The starting design is an 89-residue helical minibinder that lays its fifth helix across the strands and loops of a Campylobacter YopX domain-containing protein, with its fourth helix against an aromatic patch alongside.

Target: MKLKDFDFRIWDGKKYINNVKGGVYIHKINDYIKCLKRNQDCYDYEFELDDLDNSNLEIELFTGFYDKNGKKIFEGDILEYTRWCEQYMEDAEHSETIYEVVCFDTNGGLYSKLLNVEFGWFFEHFMNDKNNTIEEMSIIGNIHENKELLNVRL

Starting binder: MKLDEDVEKYIGDREALEELADYVVENAEEGEDLLDMLLQVLDETEDPEEIVVVAEAVTRFYQRNPGADGEILRDFKFLLVRKNRKMAR

Predicted structure:
């Protein structure tokens, strides 16, 4: 992965903290990873970093994909799109609105999960989307700020 | 297995459907053509337990062959969402 293709956001249990003054820092020392923020009480010519409490921090990675509006798709984003199926063109209803959550499994990699399906089985690998349908999707929220969307009935 | 002639024999026969599902998953690395039979079962069944069998089989298929063509997966997602909506009535 090239650095230009890497991005992330941090949820601290209450808000995304990427917009704090001085930014958020991922500090890797050997096998340790810590999240740090710039100390706001020091002089501007002093660069001090304070530890954040890692116990409540969630990192959400940029998937490398962009939605139809050119926004970066992150892990935890909720995607909306319409699927039209030619096999059902003769029906009065030949399209469905589909909602998916972007997920990362450390064992299985990047995938998306269908929402609001009572028998719900959840899969898609972005790398396997040969028809490039991800670019037709819209980000409508995320799992932290838009929890109400996780219960949308269609 | 012939798609058009065999589908009704799997609907209402849980054991036969599970055998079909296992066969499709066991042959997942050879291609996705057999998924069409499972999609046709999904389209025709009104039994929630049969829907679960099909959905689990498709999930297992792509776990074994993540490089398979996604066009059938898109049809499966469309149909599962539609089926779930219509079964609410």

The structures here are models, so every effect on binding is a prediction rather than a measurement.

On helix 5, binder F78 nestles among target R83, C85, Y88 and H94 to E96, while binder K77, R82 and R85 pair with target carboxylates. Helix 4 covers target F119, W121 and F123, and helix 3 reaches target Y88.

For the K9→R / E71→D / R74→G design, the predicted interface binds better than the start. Binder R74 had put a positive charge beside target R83; now G74 and D71 both hydrogen-bond to that arginine through backbone atoms. Relief of repulsion and crowding is a plausible cause, though no substitution is isolated. Binder position 9 makes no lasting contact. This becomes the running best.

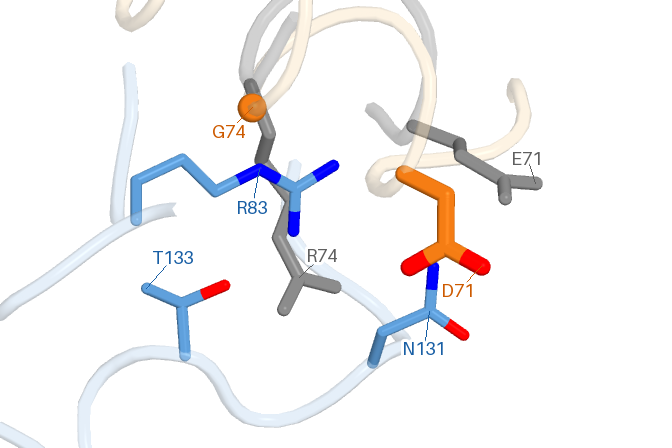
E71→D and R74→G near target R83, N131 and T133, with old side chains gray, new ones orange and target residues blue. Dashes in these pictures mark polar contacts in a single prediction; the description keeps to bonds found in a majority of the models.

The D43→R / G70→F / G74→R / F76→L change hurts predicted binding. Target R83 loses its bonds to binder positions 71, 74 and 75, suggesting that the returning arginine disturbs that cluster. Binder L76 only grazes target W121, F70 finds no partner, and position 43 switches its hydrogen bond from target Y88 to Q87.

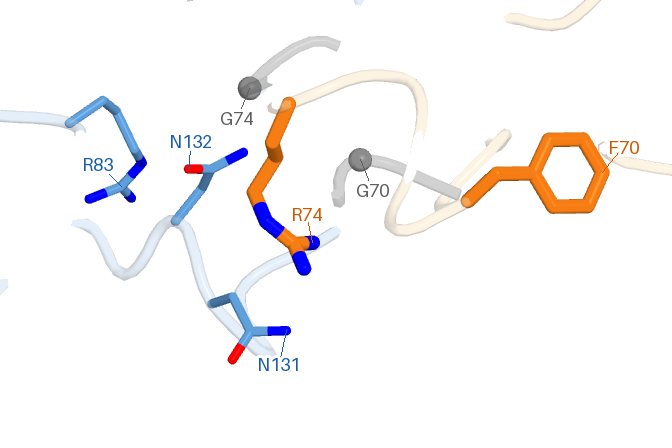
G70→F and G74→R near target R83, N131 and N132, with the old binder overlaid on the new pose.

Applied to the running best, Y10→F / F78→R / R82→E / N84→R is predicted to be severely detrimental. No reliable placement emerges, so I can reason only from the old contacts. Arginine at 78 would replace a well-seated ring with a positive charge beside target R83, and glutamate at 82 would face its former salt-bridge partner, target E96.

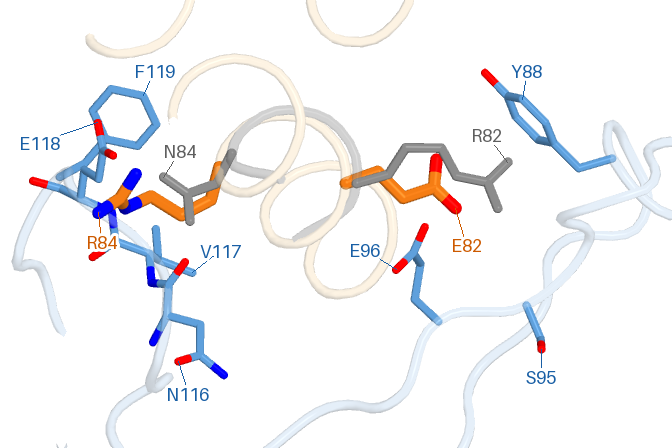
N84→R and R82→E overlaid on the earlier pose, near target Y88, E96, V117 and F119.

With D43→E / F76→L / R85→Y in place, modelled binding is weaker than for the running best. Each substitution gives something up: binder E43 loses the hydrogen bond to target Y88, L76 leaves target W121, and uncharged Y85 cannot keep the salt bridges to target E93 and E96.

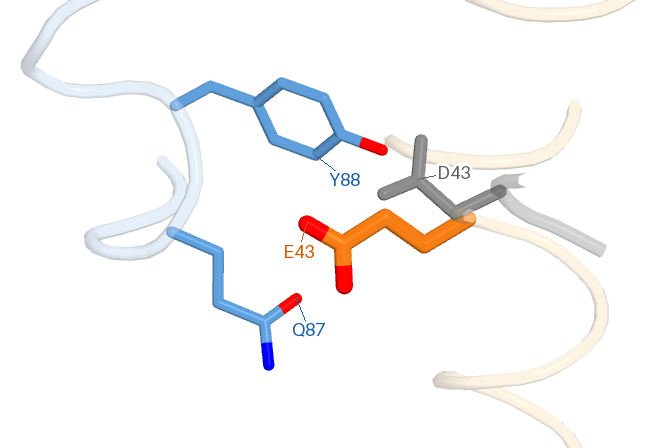
D43→E beside target Q87 and Y88.

For D75→A / F76→Y, the computed verdict is that binding is destabilized. Alanine removes the binder carboxylate that paired with target R83 and scarcely reaches target C85. Binder Y76 no longer rests against target W121, perhaps because its hydroxyl fits poorly there.

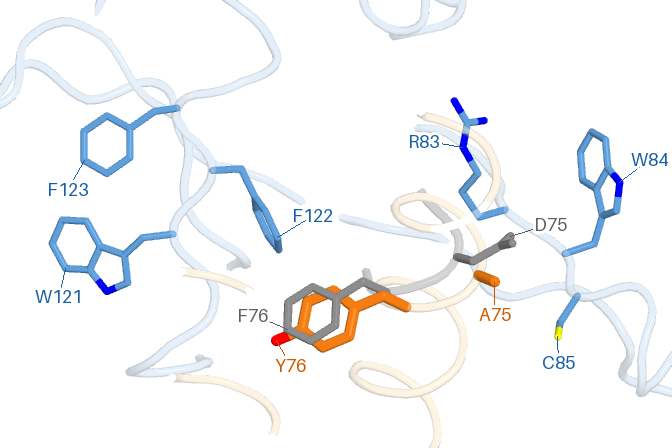
D75→A and F76→Y with target R83, C85 and W121.

In this binder, D71→L / D75→V / N84→H sharply reduces predicted binding, and the model cannot settle on a complex. Both aspartates had engaged target R83, so hydrophobic replacements probably leave it short of polar partners. The effect of histidine, where binder N84 met target V117, cannot be separated out.

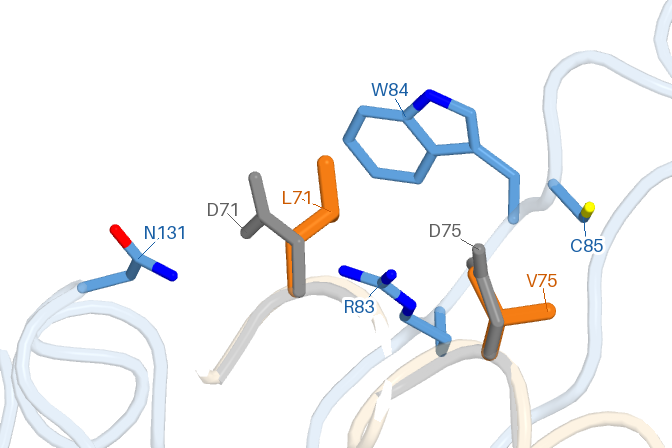
D71→L and D75→V overlaid on the earlier pose, near target R83, W84, C85 and N131.

The K77→I / F78→L / R85→A design is expected to bind far worse, and its position on the target is uncertain. It removes the binder charges that paired with target E100, E93 and E96 while shrinking the central aromatic residue, which likely weakens several anchors of helix 5 at once.

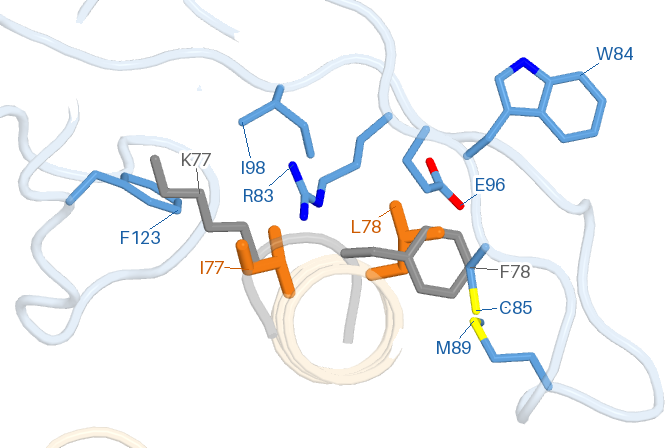
F78→L and K77→I among target R83, C85, E96, I98 and F123.

The Q63→F / F78→L change hurts binding in the model. Binder position 63 has no persistent contact before or after, which points toward 78. Leucine stays in the site and picks up target W84 and M89, but loses Y88, H94 and S95; a flat ring seems to span this surface better.

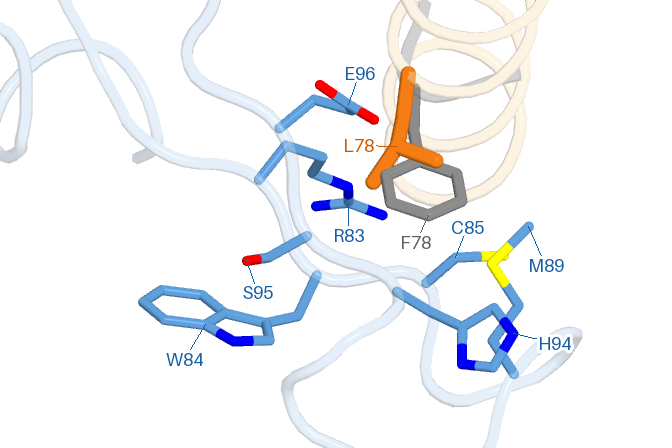
F78→L among target R83, W84, C85, M89 and H94 to E96.

V52→W / D71→V is predicted to be strongly detrimental to binding, leaving no trustworthy arrangement to inspect. Binder V52 only brushed target F119, but tryptophan may be too bulky there. Valine at 71, a poor helix former, may disturb the backbone hydrogen bond with target R83.

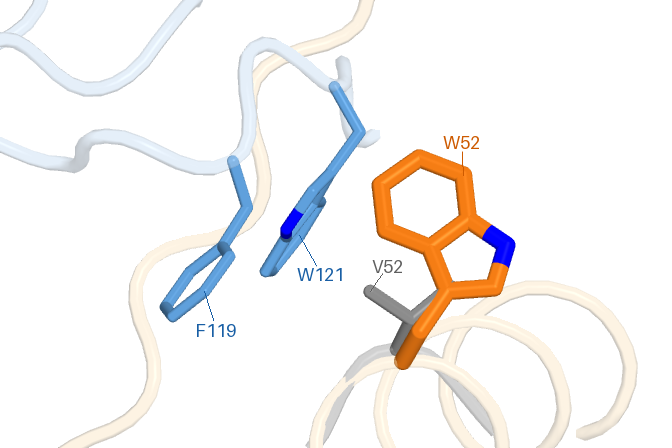
V52→W overlaid on the earlier pose, beside target F119 and W121.

With E44→R / Q63→N in place, predicted binding is stronger than for the running best. Binder R44, like the glutamate before it, holds no contact, and N63 comes just within reach of target G120 to F122. Elsewhere, binder T59 gains target W121 and binder P66 gains target E124, but the contacts offer no clear explanation. Both substitutions carry forward.

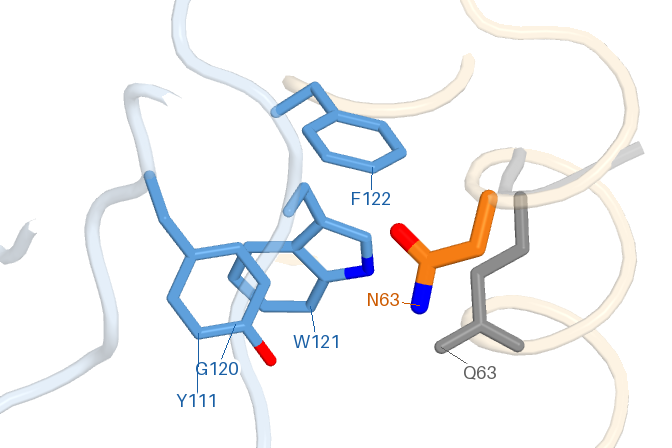
Q63→N near target Y111 and G120 to F122, with the old binder overlaid on the new pose.

For A68→S / F78→I / R85→Q, the modelled effect on binding is destabilizing. Binder I78 loses target H94 and S95 much as leucine did, and Q85 gives up the salt bridges to target E93 and E96. Binder loop position 68 remains at the fringe of target N128.

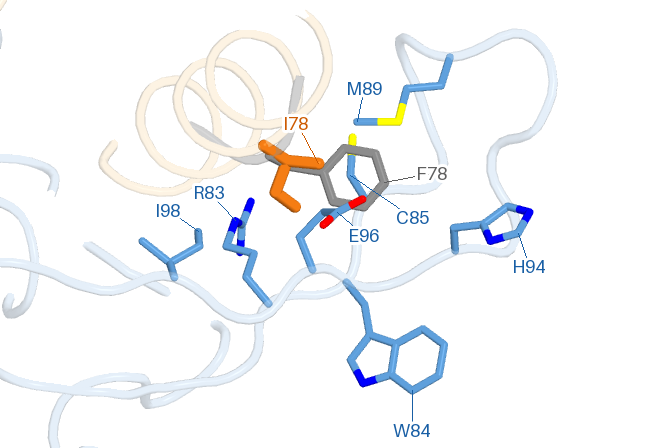
F78→I among target R83, W84, C85, M89, H94 and E96.

In this binder, M1→G / L34→N / D43→A / N84→L boosts predicted binding. Binder L84 settles against target V117 and L154, nonpolar neighbours that asparagine only skimmed. A43 surrenders a hydrogen bond to target Y88, but binder D36 and Q40 now lie against that ring. Positions 1 and 34 make no lasting contact. Better packing is the likely gain, and all four substitutions carry forward.

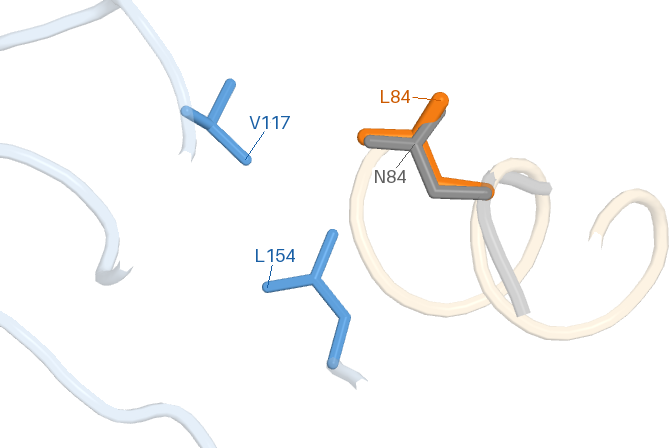
N84→L beside target V117 and L154.

For the A43→D / N63→Q / G74→R design, the computed interface binds far worse. Restoring these starting residues shifts the binder. R74 leans on target R83 without glycine's backbone hydrogen bond, and binder D36 and L39 let go of target Y88, which D43 fails to engage. Binder Q63 meets target F122, apparently without compensating.

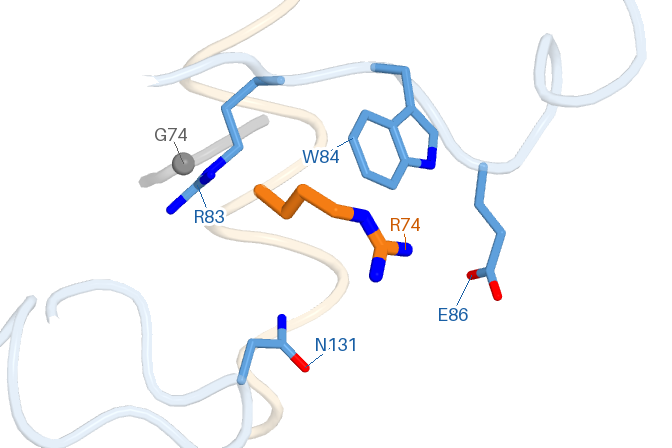
G74→R near target R83, W84, E86 and N131.

The L39→R / D71→E / D75→E / F78→R change badly hurts predicted binding, with no dependable complex. Arginines replace hydrophobic binder residues that sat against target Y88 and in the site around C85 and M89. The glutamates keep their charge but may be too long for the arrangement around target R83.

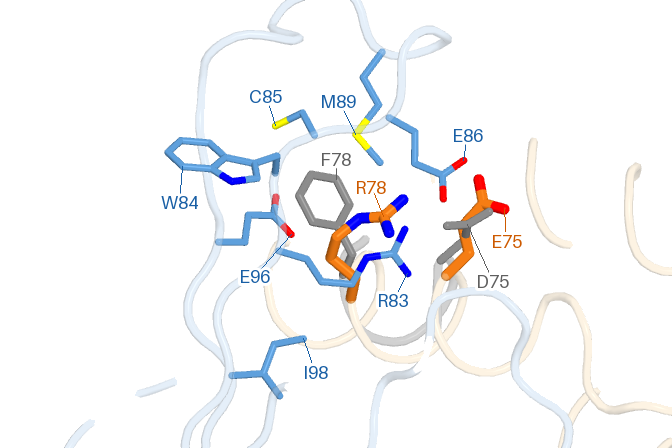
F78→R and D75→E near target R83, C85, M89 and E96.

G70→Y / G74→R is predicted to be detrimental to binding. Binder Y70 gains contacts around target H125 and F126, and R74 hydrogen-bonds to target T133. However, the glycines' backbone bonds to target N128 and R83 disappear, as does binder D71's bond to R83, and like charges meet again. The added surface seems not to repay those losses.

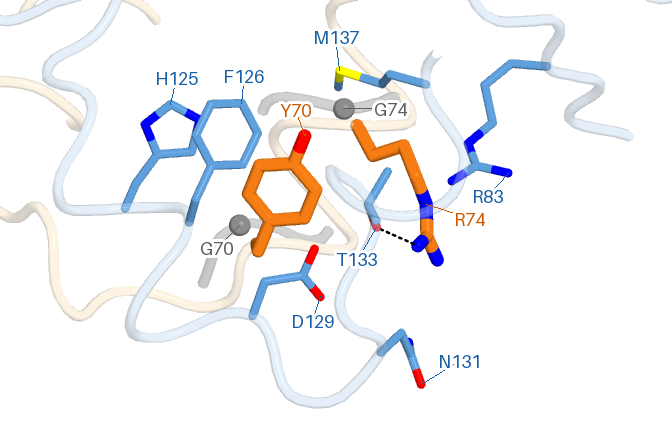
G70→Y and G74→R near target R83, H125, F126, D129 and T133.

The best design overall carries M1→G / K9→R / L34→N / D43→A / E44→R / Q63→N / E71→D / R74→G / N84→L. Its interface is modelled with confidence, and it is predicted to bind far better than the start.

Final binder: GKLDEDVERYIGDREALEELADYVVENAEEGEDNLDMLLQVLARTEDPEEIVVVAEAVTRFYNRNPGADGDILGDFKFLLVRKLRKMAR

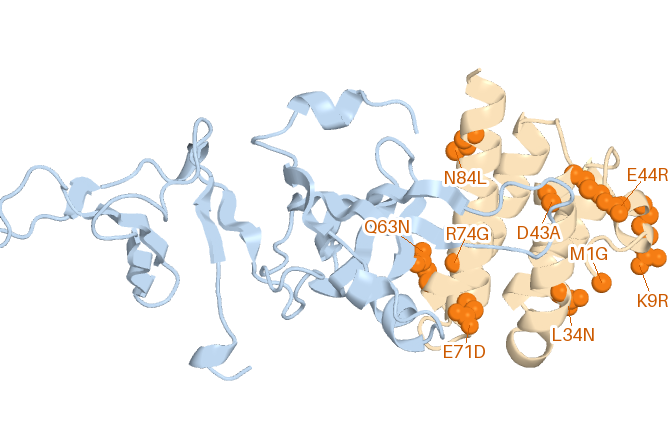
The final complex, with the target pale blue, the binder pale orange and side chains that differ from the start as orange spheres.

The predictions favor a binder whose fifth helix accommodates target R83, with glycine at 74, aspartate at 71 for a backbone hydrogen bond, and aspartate at 75 for a salt bridge. Nearby, binder G70 allows a close approach to target N128. They favor phenylalanine at 78 in the central site and at 76 against target W121, along with positive side chains at 77, 82 and 85 facing target E100, D91 and E96. At the edges, leucine suits position 84, against target V117 and L154, and position 39, against target Y88.

They disfavor arginine at 74 or 78, aliphatic replacements for either phenylalanine, bulky rings at 70, hydrophobic residues at 71 or 75, and loss of the helix's salt bridges. Because the substitutions always come in groups, each single-position preference remains an inference, best supported where it recurs, as at 74 and 78.